The target is a demethylase from Bacillota.

Target sequence: MSIRKMKIQQGYIVYQIPAEEIVKLREADCFGNLCDSCNQTIEDTYYIPVLNWGMCKKCFDEWKETAIFYKEDTDFEELNIHWIEKWCDRLNISMTNTTFH

Starting binder sequence: DKYEEQYKEALKELPNLPLEEAKMAINRYAKYFVKDLHSQVRDEEQGFEFMTSVSKYGRAVKHAPNHEVLIARFKDYYGFLVAKREILRRQN

Computed backbone of the complex, before any changes:
């Protein structure tokens, strides 16, 4: 019952949001019910702060394979990290950290 | 005003891009304007509310089913950012 905060190999932060938790965020109007990449209905959502996008697993896996780290995007990523973590704090949603190398 | 010039250029080019590329172009444009505006927000709660609105406008653009809807939603998003800029200018 927790969101998994992870860092992909390229260095970007990603939040794996299980179906139980994404419902709370949708009720707060933080997220829609569609993958931002393919427009299909999703449950488990991968939130990607550097894009400010929520993706299904398939689209996330595809993005992860081709993502390139740009140092100049870290300010925008940090803005969105702060935003999602503040929502989680307000909604009492717990979070665990996972690191990929 | 560089944001207005970039907005006008984007409006001319968006119909010429495949739909998904047009969405990404809007996302890149909005990113820079949003970062600039957020840097001007002095109140943390106002910054949080601003980013929540940014997420809603961005989502509307990302889910547009065709270019016509995409452009209409981009105009709404741009209008929101311009209005926020004016509010911030008056506050600061």
């Amino acid at each position: 019952m927790s969101i998994r905060k992870m860092k992909i190999q390229q260095g970007y932060i990603v939040y794996q949001i299980p179906a139980e938790e994404i419902v709370k965020l949708r009720e707060a109007d933080c997220f829609g019910n569609l993958c931002d990449s393919c427009n299909q209905t999703i449950e488990d959502t991968y939130y990607i702060p550097v894009l400010n996008w929520g993706m299904c697993k398939k689209c996330f896996d595809e993005w992860k394979e081709t993502a390139i780290f740009y140092k100049e995007d870290t300010d925008f990523e940090e803005l969105n990290i702060h935003w999602i973590e503040k929502w989680c704090d307000r909604l009492n949603i717990s979070m665990t950290n996972t690191t990929f190398h | 005003d560089k944001y207005e010039e970039q907005y006008k250029e984007a409006l001319k080019e968006l119909p010429n891009l495949p739909l998904e590329e047009a969405k990404m172009a809007i996302n890149r444009y909005a990113k820079y304007f949003v970062k600039d505006l957020h840097s001007q927000v002095r109140d943390e709660e106002q910054g949080f509310e601003f980013m929540t609105s940014v997420s809603k406008y961005g989502r509307a653009v990302k889910h547009a089913p065709n270019h016509e809807v995409l452009i209409a939603r981009f105009k709404d998003y741009y209008g929101f950012l311009v209005a926020k800029r004016e509010i911030l200018r008056r506050q600061n």

Nothing here has been assayed: all structures and effects on binding are a model's predictions.

The first design combines F48W and H63G in the binder's helix 3. F48 rests against the target's W83, K86, W87 and R90, while H63 touches its L34 and hydrogen-bonds to its D36. For binding, the pair is predicted to be severely detrimental. No reliable complex emerges, so contacts cannot apportion the blame.

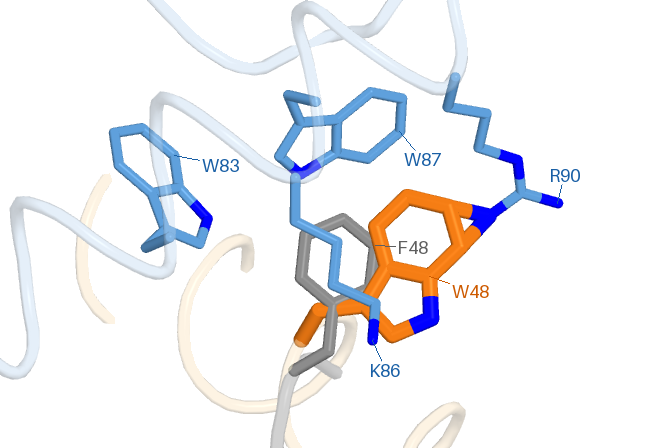
F48W beside target W83, K86, W87 and R90, with the old side chain gray, the new one orange and target residues blue. Throughout, dashed lines are the polar contacts of just the one model drawn; the text follows the consensus of the predictions, so the two can differ.

The next design carries E20H in helix 2 and A64K in a loop, replacing residues that only graze target S37 and N39, respectively. There is reason to expect much weaker binding. The binder's placement becomes uncertain, which such marginal contacts do not explain.

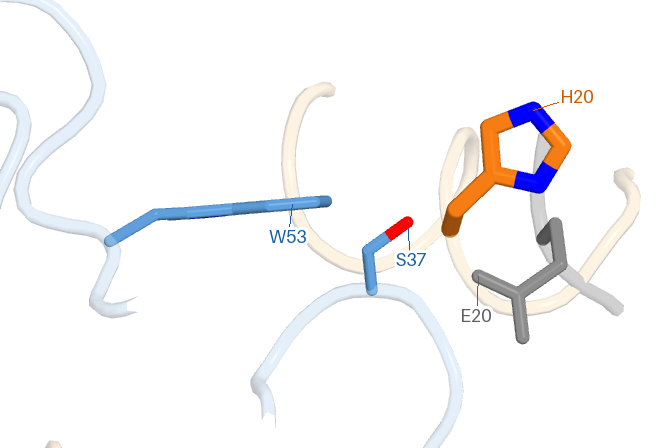
E20H near target S37 and W53, overlaid on the starting pose.

E44D and E45L alter two helix 3 glutamates that form salt bridges with target K86; E44 also hydrogen-bonds to target H82, and E45 pairs with target R90. With these mutations, predicted affinity falls. D44 keeps only the K86 bridge, and L45 merely brushes R90. This basic patch probably favors acidic partners with enough reach.

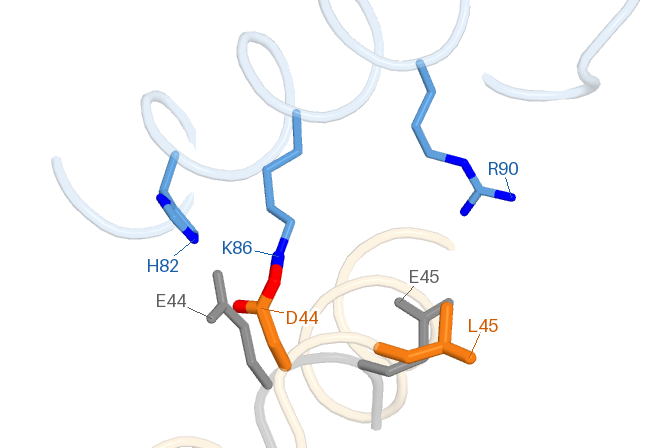
E44D and E45L with target H82, K86 and R90.

Also in helix 3, S55Y replaces a serine lying against target W83, and H63I the histidine at target L34 and D36. The computed effect on binding is detrimental. Y55 reaches target F31, N52 and D36, but I63 makes little contact, and binder R59 loses interactions with target D29, C30 and F31. The bulky ring may displace that arginine.

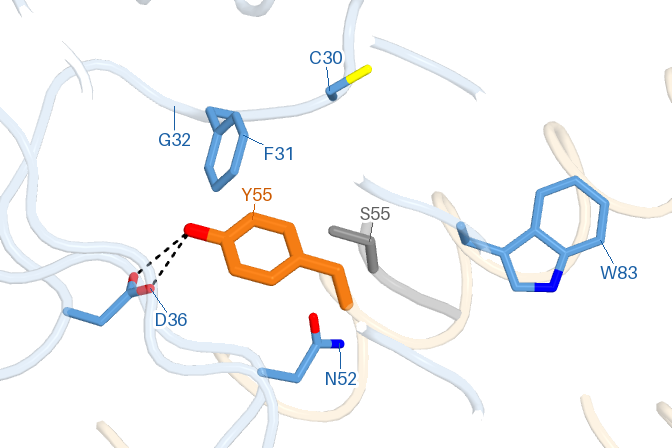
S55Y among target F31, D36, N52 and W83.

Y32F changes a helix 2 residue without a stable target partner, and T52N a helix 3 threonine hydrogen-bonded to target W83 and W87. Binding is expected to be much stronger, and this design becomes the incumbent. The asparagine keeps both bonds and also packs against W87. Binder K23 gains contacts with target N39 and W53, and binder V34 with target F76. The amide may fit the tryptophans better, though either mutation could contribute.

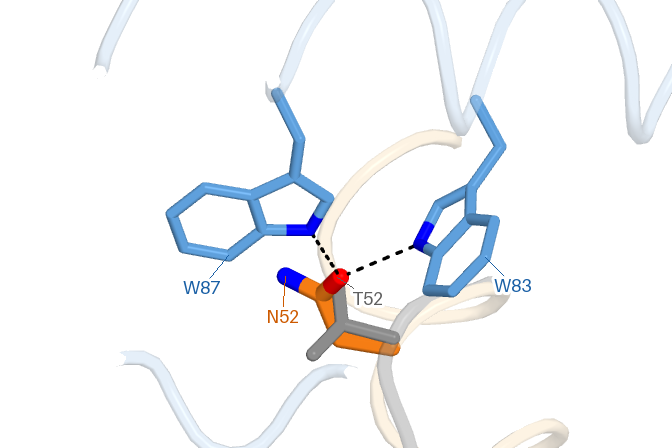
T52N with target W83 and W87.

K31Y replaces a helix 2 lysine that pairs with target D73 and leans on F76; S55M enlarges the serine beside target W83. Modelled affinity falls sharply. Y31 retains F76 and bonds to the target's E72 backbone, while M55 touches target N52 and W83. The lost salt bridge or crowding at position 55 could be responsible.

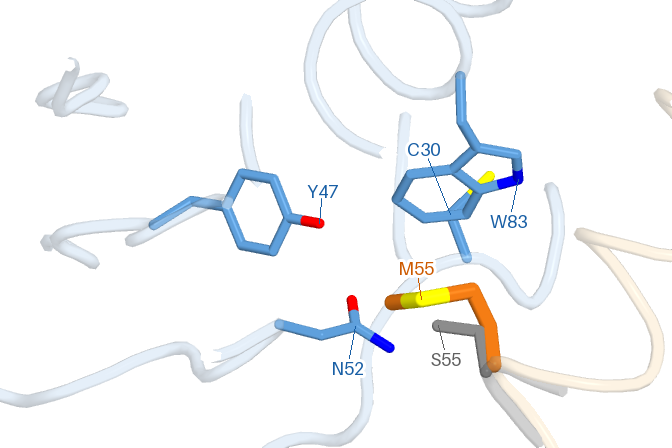
S55M among target C30, Y47, N52 and W83.

N52T restores threonine at the target's W83 and W87, while K56I removes a helix 3 salt bridge to target D29. For binding, the combination is predicted to be detrimental. T52 keeps the hydrogen bonds without the W87 packing, and I56 scarcely reaches D29. Both losses plausibly matter.

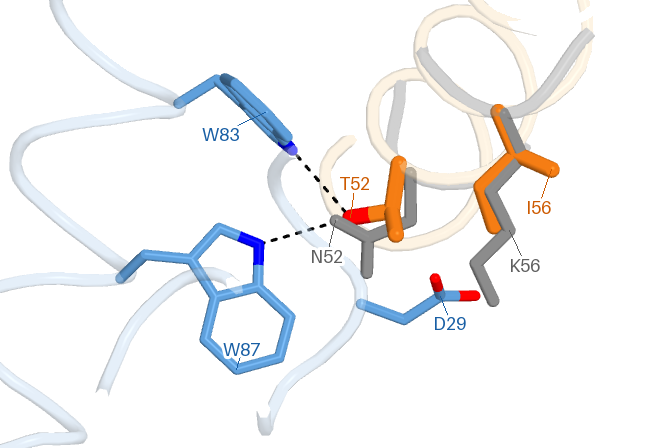
N52T and K56I with target D29, W83 and W87.

K35V replaces a helix 2 lysine now paired with target D75, and S53Q a helix 3 serine with no lasting target contact. There is reason to expect stronger binding, and both mutations join the incumbent. V35 lies against target D75 and F76, while Q53 remains unengaged. Binder F32 now meets target E72, and binder S55 hydrogen-bonds to target N52. Nonpolar packing at F76 may outweigh the salt bridge.

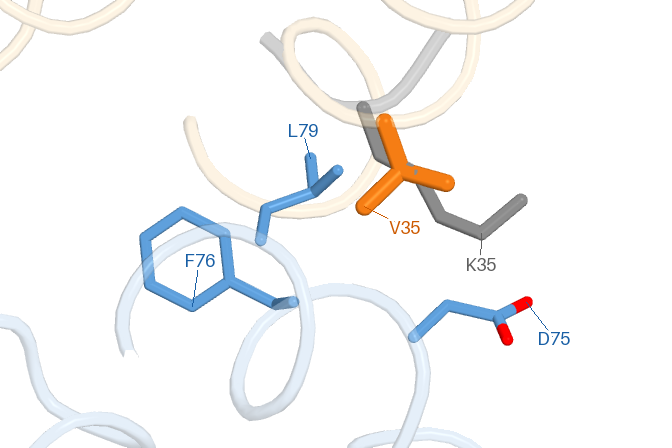
K35V beside target D75, F76 and L79.

K31E reverses the charge facing target D73 and F76, and E45D shortens the acid bridging target K86 and R90. Predicted affinity stays about where it was, and the incumbent stands. E31 keeps its packing despite the like charge of D73, and D45 holds only K86. A new salt bridge from binder R28 to target E72 may compensate.

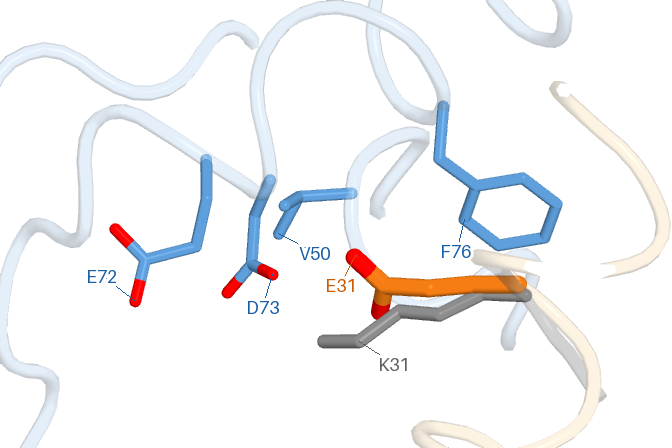
K31E near target E72, D73 and F76.

F48W enlarges the ring on target W83, K86, W87 and R90, while S55H replaces the serine contacting target N52 and W83. The modelled effect on binding is roughly neutral, and neither is kept. W48 adds a hydrogen bond to the W83 backbone, and H55 bonds to target Y47, N52 and N80. The cost of stripping water from these polar groups may cancel the gain.

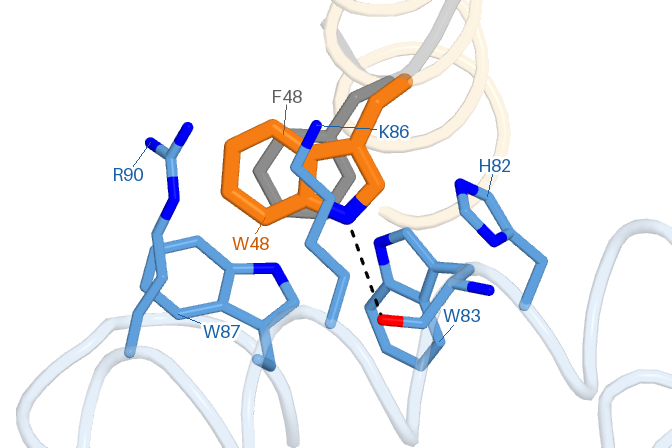
F48W against target H82, W83, K86, W87 and R90.

K31M removes the charge beside target D73 and F76, and F48R replaces the ring spanning target W83, K86, W87 and R90. Binding is expected to weaken. M31 preserves the packing but not the salt bridge. R48 leaves W83 and K86 and brings its positive charge near R90, suggesting both repulsion and poorer nonpolar coverage.

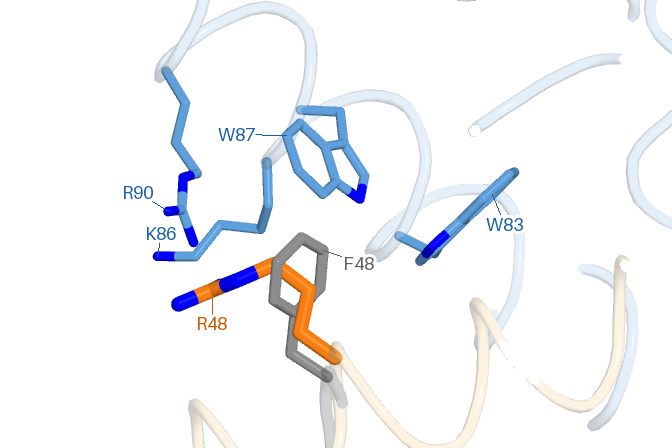
F48R with target W83, K86, W87 and R90.

F48L puts an aliphatic side chain on that same patch. With it comes K62N in helix 3, replacing a lysine that pairs with target D36, touches W53 and bonds to the target's N52 backbone. Computed affinity rises, giving a new incumbent. L48 keeps W83, K86 and R90, while N62 hydrogen-bonds to D36 and still touches W53. Binder N27 also engages W53, and binder R28 pairs with target E72. The smaller side chains may let helix 2 settle better, though their effects are not separated.

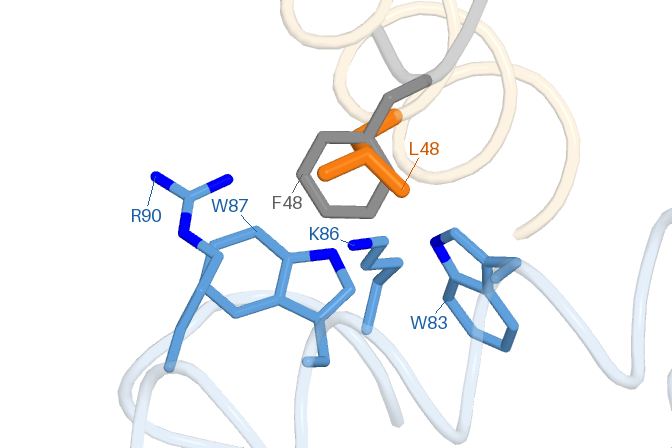
F48L with target W83, K86, W87 and R90.

L48V shortens that leucine, and M51E places an acid where a helix 3 methionine covers target L79 and W83. For binding, the change is predicted to be highly detrimental. V48 reaches only target K86. E51 retains the methionine's partners and bonds to target H82, but the recent N27 and R28 gains on the binder disappear. Reduced coverage of W83 and a charge in nonpolar surroundings are likely costs.

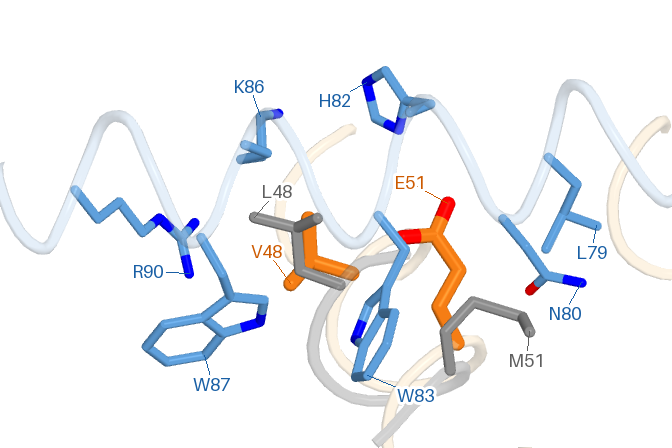
M51E and L48V near target L79, H82, W83 and K86.

S55H replaces the serine bonded to target N52, and N62K restores lysine at target D36 and W53. There is reason to expect far weaker binding. H55 bonds to target N52 and N80, and K62 recovers its salt bridge. However, binder N27 loses target W53, and binder N52 loses the target's A28 backbone. Since histidine was tolerated alongside W48 and K62, the penalty probably depends on how the surrounding residues seat the helices.

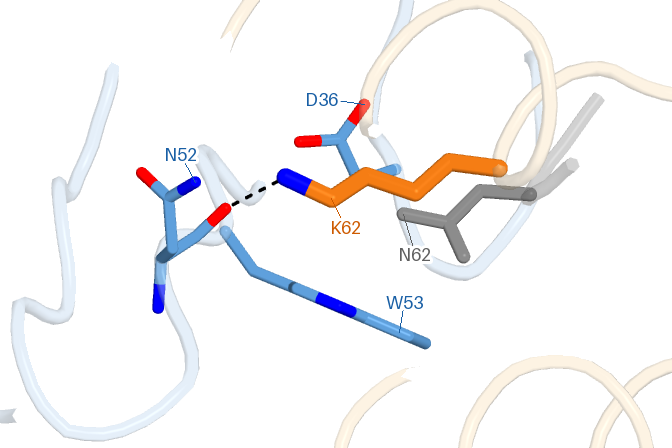
N62K with target D36, N52 and W53.

E45W replaces the acid paired with target R90, and R59F a helix 3 arginine that bonds to the target's C30 backbone and lies along F31 and G32. Predicted affinity drops steeply. No dependable bound arrangement is found, perhaps because neither aromatic group can reproduce the polar interaction it replaces.

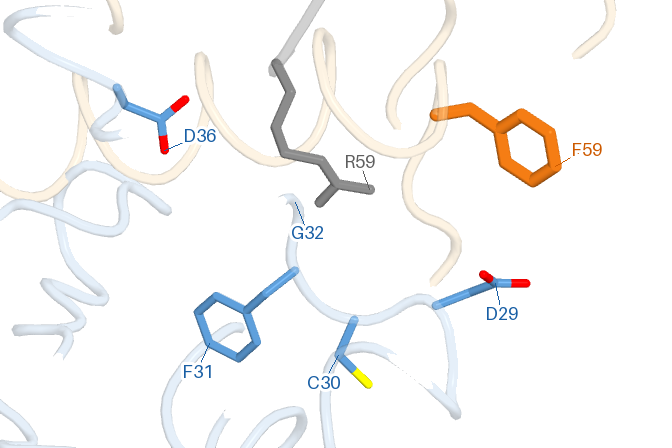
R59F near target D29, C30, F31 and G32, overlaid on the incumbent's pose.

In helix 2, N27V replaces the asparagine bonded to target W53, and R28H the arginine bridging target E72 and D73. The computed effect on binding is about neutral, so the incumbent remains. V27 packs against target L51 and W53, while H28 finds no regular partner. New contacts from binder K23 to target D36, S37 and W53 may offset the lost bridges.

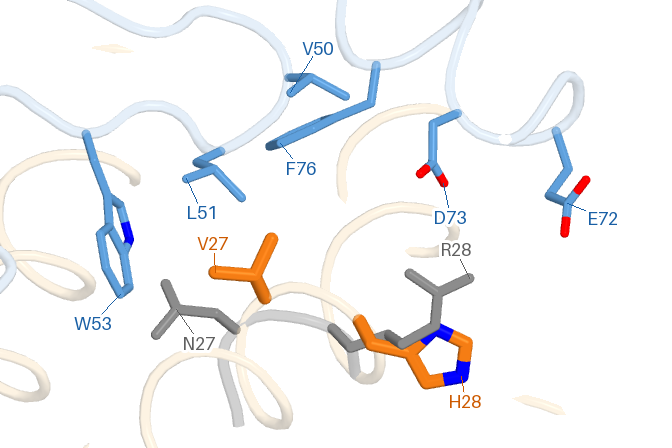
N27V and R28H with target L51, W53, E72 and D73.

The best design carries Y32F, K35V, F48L, T52N, S53Q and K62N. It is predicted to bind far better than the starting binder, with a confidently modelled interface.

Its sequence is: DKYEEQYKEALKELPNLPLEEAKMAINRYAKFFVVDLHSQVRDEEQGLEFMNQVSKYGRAVNHAPNHEVLIARFKDYYGFLVAKREILRRQN

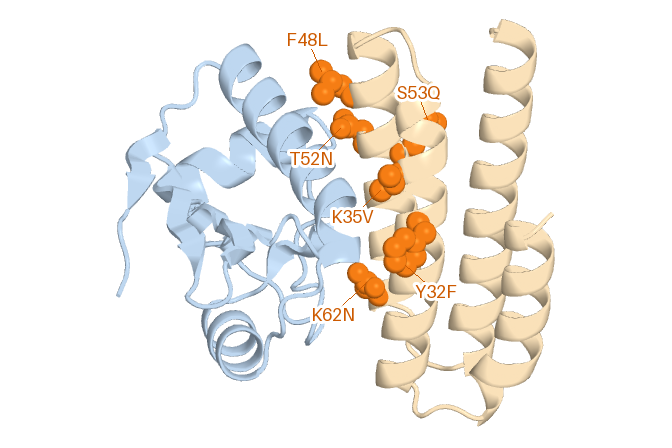
The final complex, with the target pale blue, the binder pale orange and side chains that differ from the start as orange spheres.

The predictions favor a binder whose helices 2 and 3 cover the target's exposed aromatic residues. Binder L48 and M51 supply nonpolar surface for target W83, and an asparagine at binder position 52 hydrogen-bonds to both W83 and W87. Valines at 34 and 35 cover target F76, while binder M24, N27 and N62 meet target W53. Around these, the favored pattern has glutamates at 44 and 45 for target K86 and R90, a small serine at 55, lysine at 56 for target D29, arginine at 59 for the target's C30 backbone, and histidine at 63 near target D36. Binder positions 27, 28 and 31 tolerate some substitutions.

Because the mutations come in pairs, these single-position preferences are inferences. The predictions argue against charge at binder positions 48 and 51, tyrosine or methionine at 55, and hydrophobic replacements at 45, 56 and 59. An added hydrogen bond or salt bridge is not enough to raise predicted affinity, particularly when contacts elsewhere give way.